Swapping residues in a minibinder against phosphoglycerate mutase

The target is a bacterial 2,3-diphosphoglycerate-dependent phosphoglycerate mutase.

Target sequence: MKIYLIRHGESQSNYDKKQGNNYFCGQLDVPLTEKGTRDAQFLQSYFDKHRVQQIYLSDLQRTRQTYNAIFDKDIPAETTALLRERSLGIFEGLHVEDVEQQSEYTHFFNDDNYREFRHSFTQKAPEGESYEDVLARVQHFFEQEVDKSLDSIAIVAHQVVIRCIFVYLGYETKAQVIDKKIENCKPYYVEL

Starting binder sequence: MTKKELRDALIEEFNKMSKEELEEKIISGVFLPNDIESDVLWMVFMERFPGYEPSDFKSVDSY

A model of the two together, with the target as the first chain:
């Protein structure tokens, strides 16, 4: 089975961070920017040559908008919460500097804990998810939701989800994947 | 050849191509997760594609 993995186009939170407005996104339902939509539209030409039979996407707005920019509506598509970005729990929507100043959370944000929080498979924000939690729902998605009789599919999702798909399919180790950059709109190719 | 040397050589090669040549190479290409050539191709093309910014948000772009 051919699988194309697509991280959504530039989102409002990606743009805001470039402008110095740094807040925790996770499952916060931010839209694409105009640039993000135009970058996704470029992929129309790519997928005209690389036809897929089924699309699976996260139910978050930014992945729906990316899907709408790329694919014709006559291709079957399924939306699922199993493909949502890693939840950052109670930190979602909060500015990073504001959370860093709270005494009960400062241990996440000193140099060693901050690195571990971002790069650990087991660390998670309160009421949030670890990478292991995302990997478990990625495994469930592939075992229970994917039609394995198909020859080619596309998945429109998020950075942590795609990292976990690489681990699940054996393309990356857990130790290596947390340093792997997932480009917006790049159509990564893997096989099942 | 080292990975750095290969990357530098690919950057030089792709920078000599026209935008149209890079576009055709993208559209006909397959982007494997651990392929230095596909990574460099995407990077060079996206720097030259209008409206696309280099995705240099290291470990913080979805945080």
């Amino acid at each position: 089975m051919k699988i194309y993995l697509i991280r959504h186009g530039e989102s409002q939170s990606n743009y805001d961070k470039k402008q110095g407005n740094n807040y925790f996104c996770g499952q916060l339902d931010v839209p694409l920017t105009e640039k993000g939509t135009r970058d996704a539209q470029f992929l129309q030409s790519y997928f005209d040559k690389h036809r897929v039979q089924q699309i699976y996407l996260s139910d978050l707005q930014r992945t729906r908008q990316t899907y709408n920019a790329i694919f014709d509506k006559d291709i079957p598509a399924e939306t699922t919460a199993l493909l949502r970005e890693r939840s950052l729990g109670i930190f979602e929507g909060l500015h990073v500097e504001d959370v860093e100043q709270q005494s009960e959370y400062t241990h996440f944000f000193n140099d060693d804990n901050y690195r571990e929080f971002r790069h650990s498979f087991t660390q998670k924000a309160p009421e949030g998810e670890s990478y292991e939690d995302v990997l478990a729902r990625v495994q469930h998605f592939f075992e229970q939701e994917v039609d394995k009789s198909l020859d080619s599919i596309a998945i429109v999702a998020h950075q942590v989800v795609i990292r976990c798909i690489f681990v699940y399919l054996g393309y990356e180790t857990k130790a290596q994947v947390i340093d792997k950059k997932i480009e917006n709109c790049k159509p990564y190719y893997v096989e099942l | 050849m080292t990975k750095k040397e290969l990357r530098d050589a690919l950057i030089e090669e792709f920078n000599k191509m026209s935008k149209e040549e890079l576009e055709e190479k993208i559209i006909s290409g397959v982007f494997l997760p651990n392929d230095i050539e596909s990574d460099v191709l995407w990077m060079v093309f996206m720097e030259r594609f209008p409206g696309y910014e280099p995705s240099d948000f290291k470990s913080v772009d979805s945080y």

All structures and binding outcomes here are computed predictions, not measurements.

The first candidate makes the swaps E23D and D56L in the starting binder, which is the parent until a better design replaces it. Neither E23, in helix 2, nor the loop residue D56 has a lasting target contact. The pair is predicted to be severely damaging, and the binder can no longer be placed reliably. The parent's contacts do not explain why.

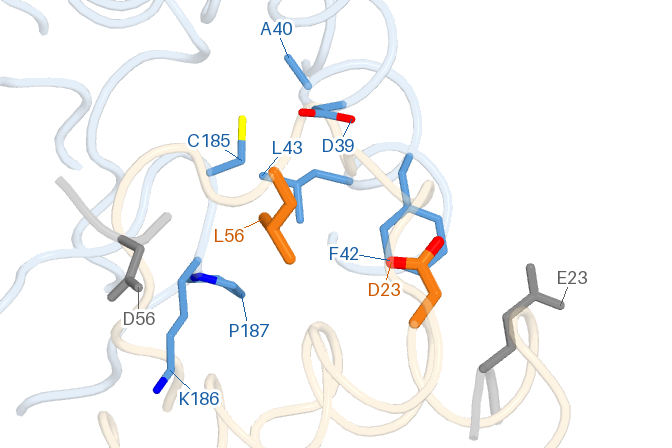
E23D and D56L near target D39, F42 and K186, with old side chains gray, new ones orange and target residues blue. The close-ups each come from a single predicted structure, whose polar contacts are dashed; a bond that most other predictions lack is treated as absent in the text.

Next come P33L and S62H. The binder's loop residue P33 rests against target F166, Y171 and V190, and its backbone hydrogen-bonds to target K180. S62, in helix 4, has no regular partner. These swaps are predicted to be highly damaging, leaving no dependable pose. Proline's rigid ring may shape the loop to fit this hydrophobic patch, though its loss is not tested alone.

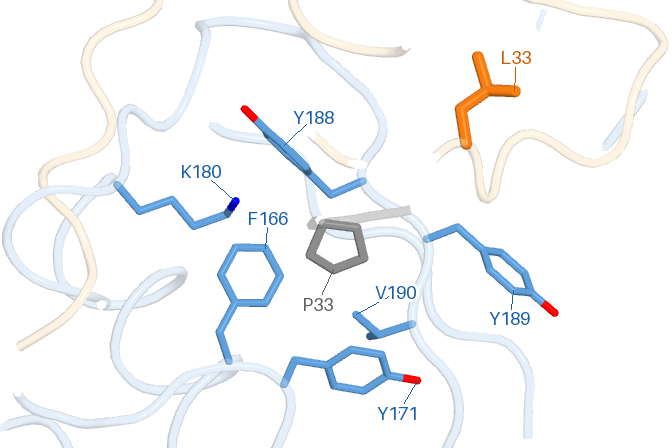
P33L with target F166, Y171, K180 and V190.

V30G and F31M alter the same binder loop. V30 lies against target Y189, while F31 contacts target Y46, K186 and P187 and pairs its backbone with that of Y189. The predicted effect is strongly damaging. No convincing complex forms, perhaps because glycine loosens the loop, methionine cannot replace a flat aromatic ring, or both.

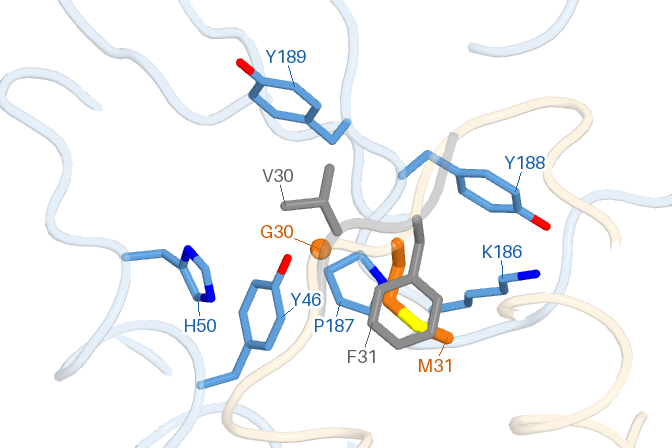
V30G and F31M with target Y46, K186, P187 and Y189.

The fourth candidate carries R7K in helix 1 and L32E in a loop. R7 has no consistent target contact, and L32 only grazes target Y189. Both together are predicted to be tolerated, so the parent stays. K7 remains unengaged and E32 still grazes Y189, suggesting that position 32 is exposed enough to accept a charge.

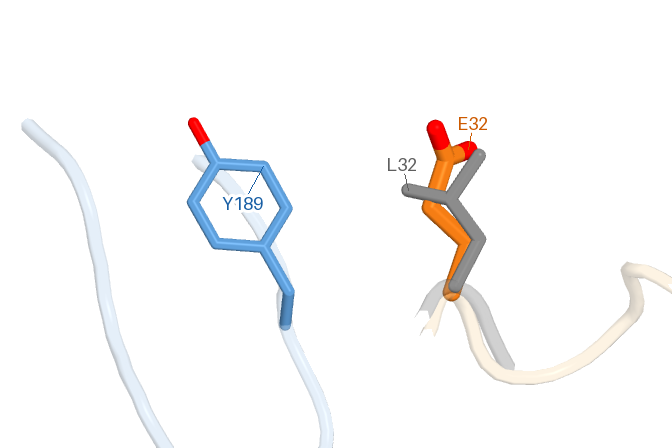
L32E beside target Y189.

E53L and Y63L replace binder loop residues that have no stable hold on the target. This candidate is predicted to be neutral and is set aside. Neither leucine finds a partner, which probably explains the lack of change.

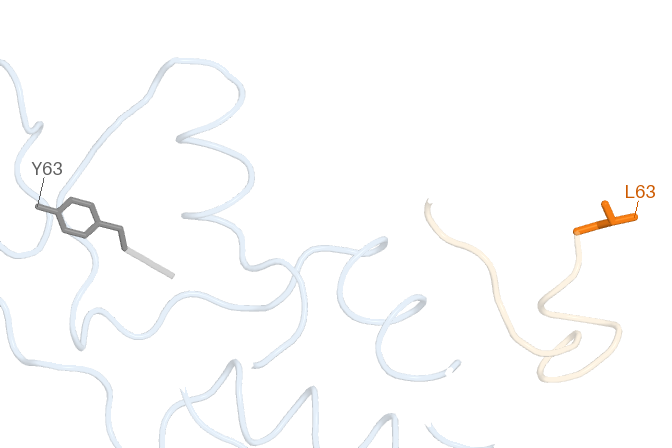
Y63L, with no target residue close enough to draw.

Another candidate combines F45Y in helix 3 with V60I in helix 4. Binder F45 leans on target F42, while V60 makes no persistent contact. The swaps are predicted to be tolerated, without a gain that would change the parent. The pose shifts, with Y45 still against F42 and I60 brushing target N14. Tyrosine likely preserves the ring contact that phenylalanine supplies.

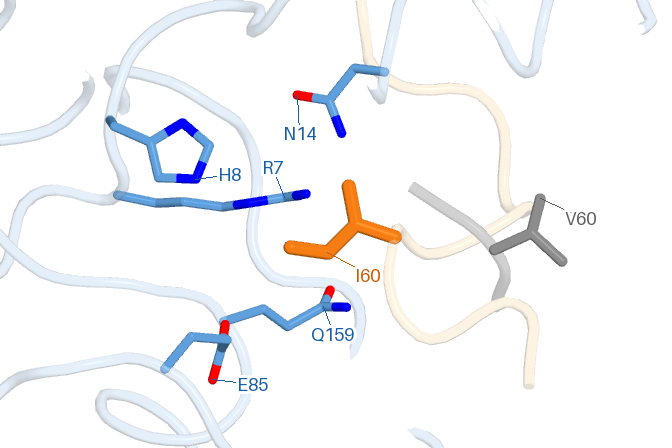
V60I with target N14 and nearby R7 and H8.

G51E and S55E add acidic side chains at binder loop positions. G51 skims target D39, and S55 has no regular contact. Predicted binding is essentially unchanged, and neither swap is kept. E51 does lie against target R38 and form a salt bridge with it, but the cost of shedding water or losing glycine's flexibility may cancel the benefit.

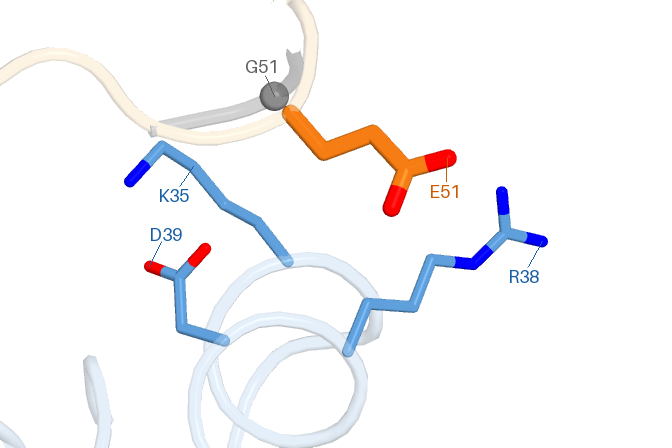
G51E with target K35, R38 and D39.

E23K and P50R add basic side chains in helix 2 and a loop, where neither original residue steadily touches the target. The combination is predicted to be strongly advantageous and becomes the parent. K23 now rests on target F42. R50 forms a salt bridge with target D39, lies against target R38 and D39, hydrogen-bonds to the backbone of R38, and uses its own backbone to bond to target K35.

Other binder residues join in: Y52 contacts target K35 and hydrogen-bonds to target D39, while D56 forms a salt bridge with target K18. Arginine plausibly anchors this loop so that its neighbors can engage, and lysine's hydrocarbon stem may suit the F42 ring. Neither swap can take the credit alone.

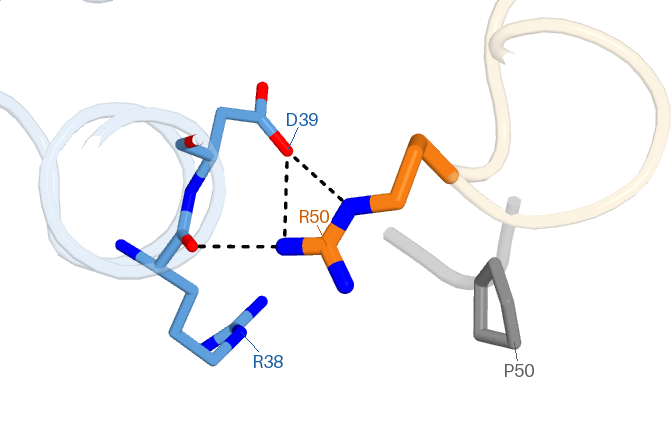
P50R with target R38 and D39.

On this parent, E47V changes helix 3 and D61L changes helix 4. E47 has no lasting contact, and D61 only brushes target H119. The pair is predicted to be advantageous, so the parent now carries it alongside E23K and P50R. Neither new residue engages the target, and binder D56 loses a backbone hydrogen bond to target K181, so the contacts do not account for the gain.

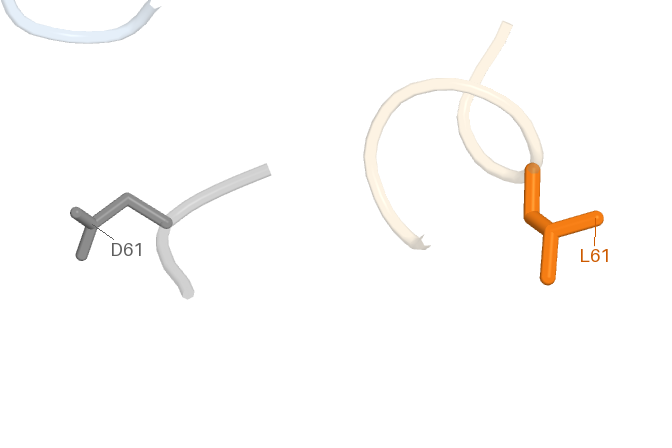
D61L, with no target residue close enough to draw.

The tenth candidate pairs F31Y with S38R. The binder's F31 sits against target Y46, K186 and P187, while S38, in helix 3, just reaches K186. These swaps are predicted to be tolerated and are not adopted. Y31 retains those contacts and the backbone bond to target Y189, and the new arginine only skims K186.

Elsewhere, binder E24 gains a salt bridge to target K49, and binder L32 and M46 settle against target Y189 and F42, respectively. Binder G29 loses its bond to target H50, and binder W42 its contact with target E183. The gains and losses may offset each other.

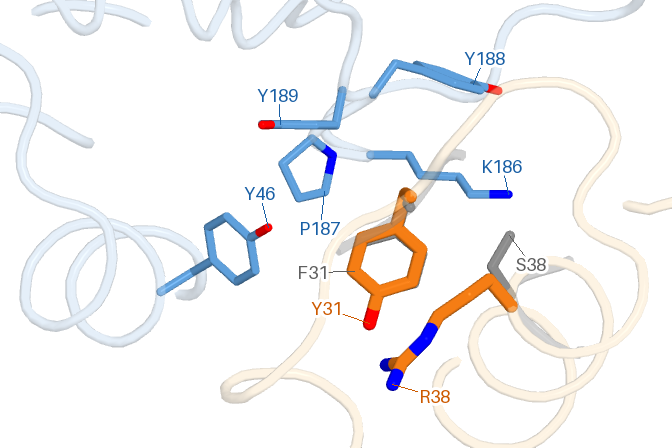
F31Y and S38R with target Y46, K186, P187 and Y189.

F31Y returns with G51D, so one swap again faces target Y46, K186 and P187, while the other replaces a loop glycine that now grazes target K35. The prediction is again neutral, leaving the parent in place. Y31 keeps the original contacts, D51 bonds through its backbone to K35, and binder G29 loses its bond to target H50. Position 31 appears to accept either aromatic ring.

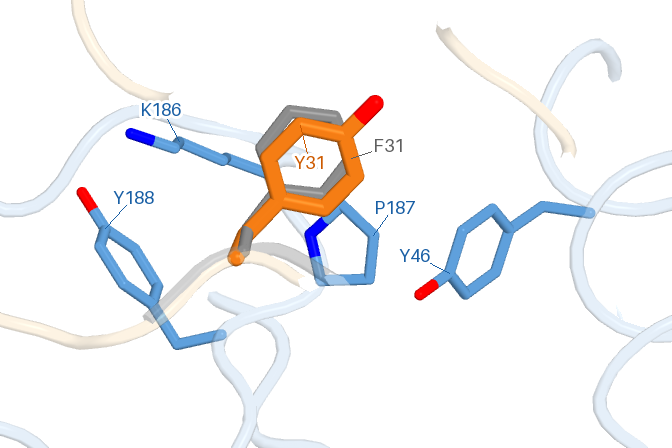
F31Y with target Y46, K186 and P187.

P33Y and W42D come next. Binder P33 occupies the patch formed by target F166, Y171 and V190, while W42, in helix 3, lies across target E183, C185, K186 and P187. This pairing is predicted to be severely damaging, with no reliable placement of the binder. Aspartate removes a broad packing surface and may be repelled by E183, while tyrosine may fit the proline's site poorly. Either could be enough.

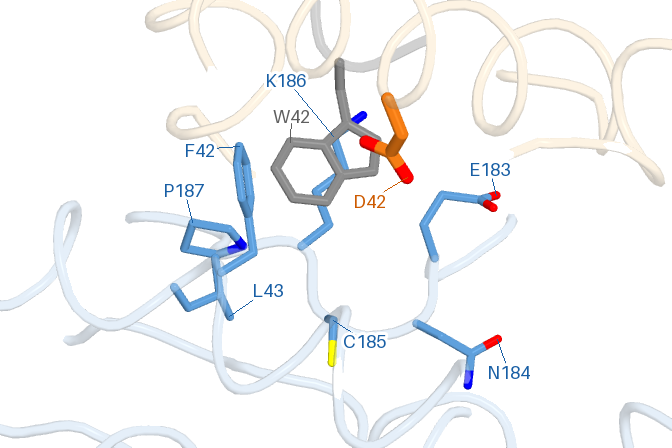
W42D with target E183, C185, K186 and P187.

D39L and R50K change charged binder residues. The binder's D39, in helix 3, forms a salt bridge with target K186. Its R50 forms one with the target's own D39 and hydrogen-bonds to target K35 and R38, despite the latter's like charge. The candidate is predicted to be damaging. L39 only grazes K186, and K50 makes just fleeting contact with target K35, R38, D39 and F42. Losing either salt bridge could explain the decline.

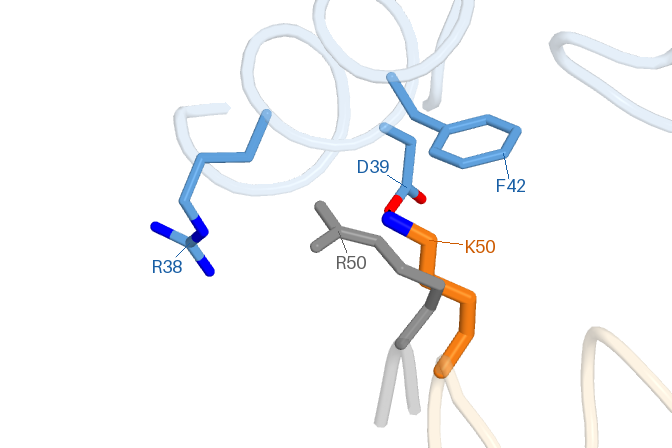
R50K with target R38, D39 and F42.

W42T and F45I both fall in helix 3, where binder W42 covers target E183, C185, K186 and P187, and F45 meets target F42. Together they are predicted to be highly damaging, and no trustworthy pose emerges. Smaller, beta-branched residues probably cannot cover the same surface as these rings, and may also suit the helix less well.

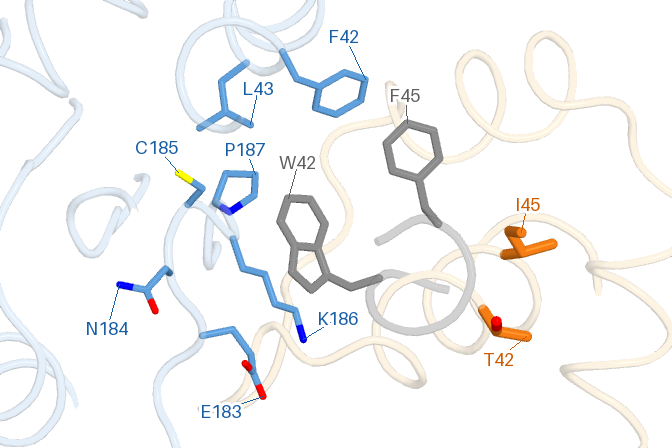
W42T and F45I with target F42, E183, C185, K186 and P187.

In the next candidate, K23I replaces the helix 2 lysine resting on target F42, and S59E replaces a helix 4 serine that lightly touches target K181 and E183. The swaps are predicted to be tolerated, and the parent is retained. I23 still meets F42, while E59 hydrogen-bonds to the backbone of K181. This suggests that nonpolar contact matters more than positive charge at position 23.

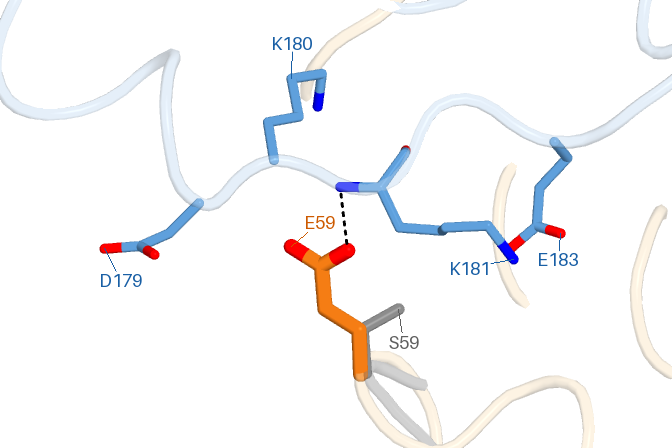
S59E with target K181 and E183.

D39R and R50K revisit the binder residues that form salt bridges with target K186 and target D39, respectively. The result is predicted to be damaging. R39 merely brushes K186, whose charge it now shares. K50 keeps the backbone bond to target K35 and lies against target F42, but has no salt bridge. Lysine may lack the reach and bonding geometry of arginine, although both candidates with R50K also change position 39, so the effects cannot be separated.

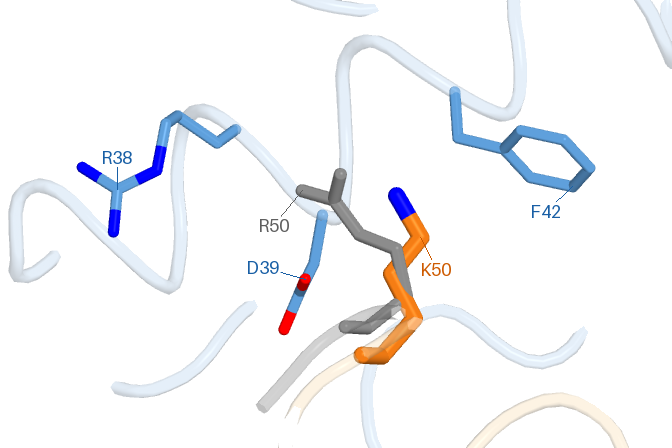
R50K beside target R38, D39 and F42.

The best design overall carries E23K, E47V, P50R and D61L, a set predicted to be strongly advantageous relative to the start, with a confidently modelled interface.

Final binder sequence: MTKKELRDALIEEFNKMSKEELKEKIISGVFLPNDIESDVLWMVFMVRFRGYEPSDFKSVLSY

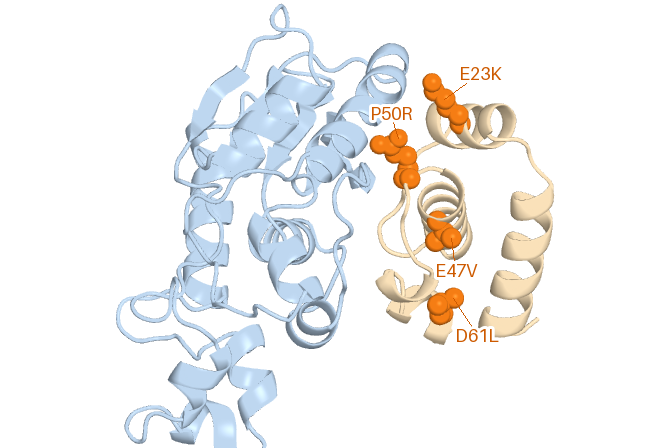
The whole final complex, with the target pale blue, the binder pale orange and the side chains changed by E23K, E47V, P50R and D61L as orange spheres.

The predictions favor a binder that covers this target's nonpolar surfaces with rings. That means phenylalanine or tyrosine at 31 against target Y46, K186 and P187, proline at 33 against target F166, Y171 and V190, and tryptophan at 42 over target E183, C185, K186 and P187. Target F42 accepts phenylalanine or tyrosine at binder position 45 and a side chain with a hydrocarbon surface, lysine or isoleucine, at 23. Binder V30 adds packing against target Y189, while binder I26, I27, G29 and N34 make contacts that no swap tests.

Around this core, the predictions favor complementary charges: aspartate at binder 39 for target K186, and arginine at binder 50 for target D39, supported by binder Y52 and D56. As far as paired swaps can show, the changes to avoid are shrinking the aromatic residues, replacing P33, putting glycine at 30 and giving up the salt bridges at 39 and 50, along with E23D combined with D56L. Extra polar contacts at binder positions 51 and 59 bring no clear predicted gain.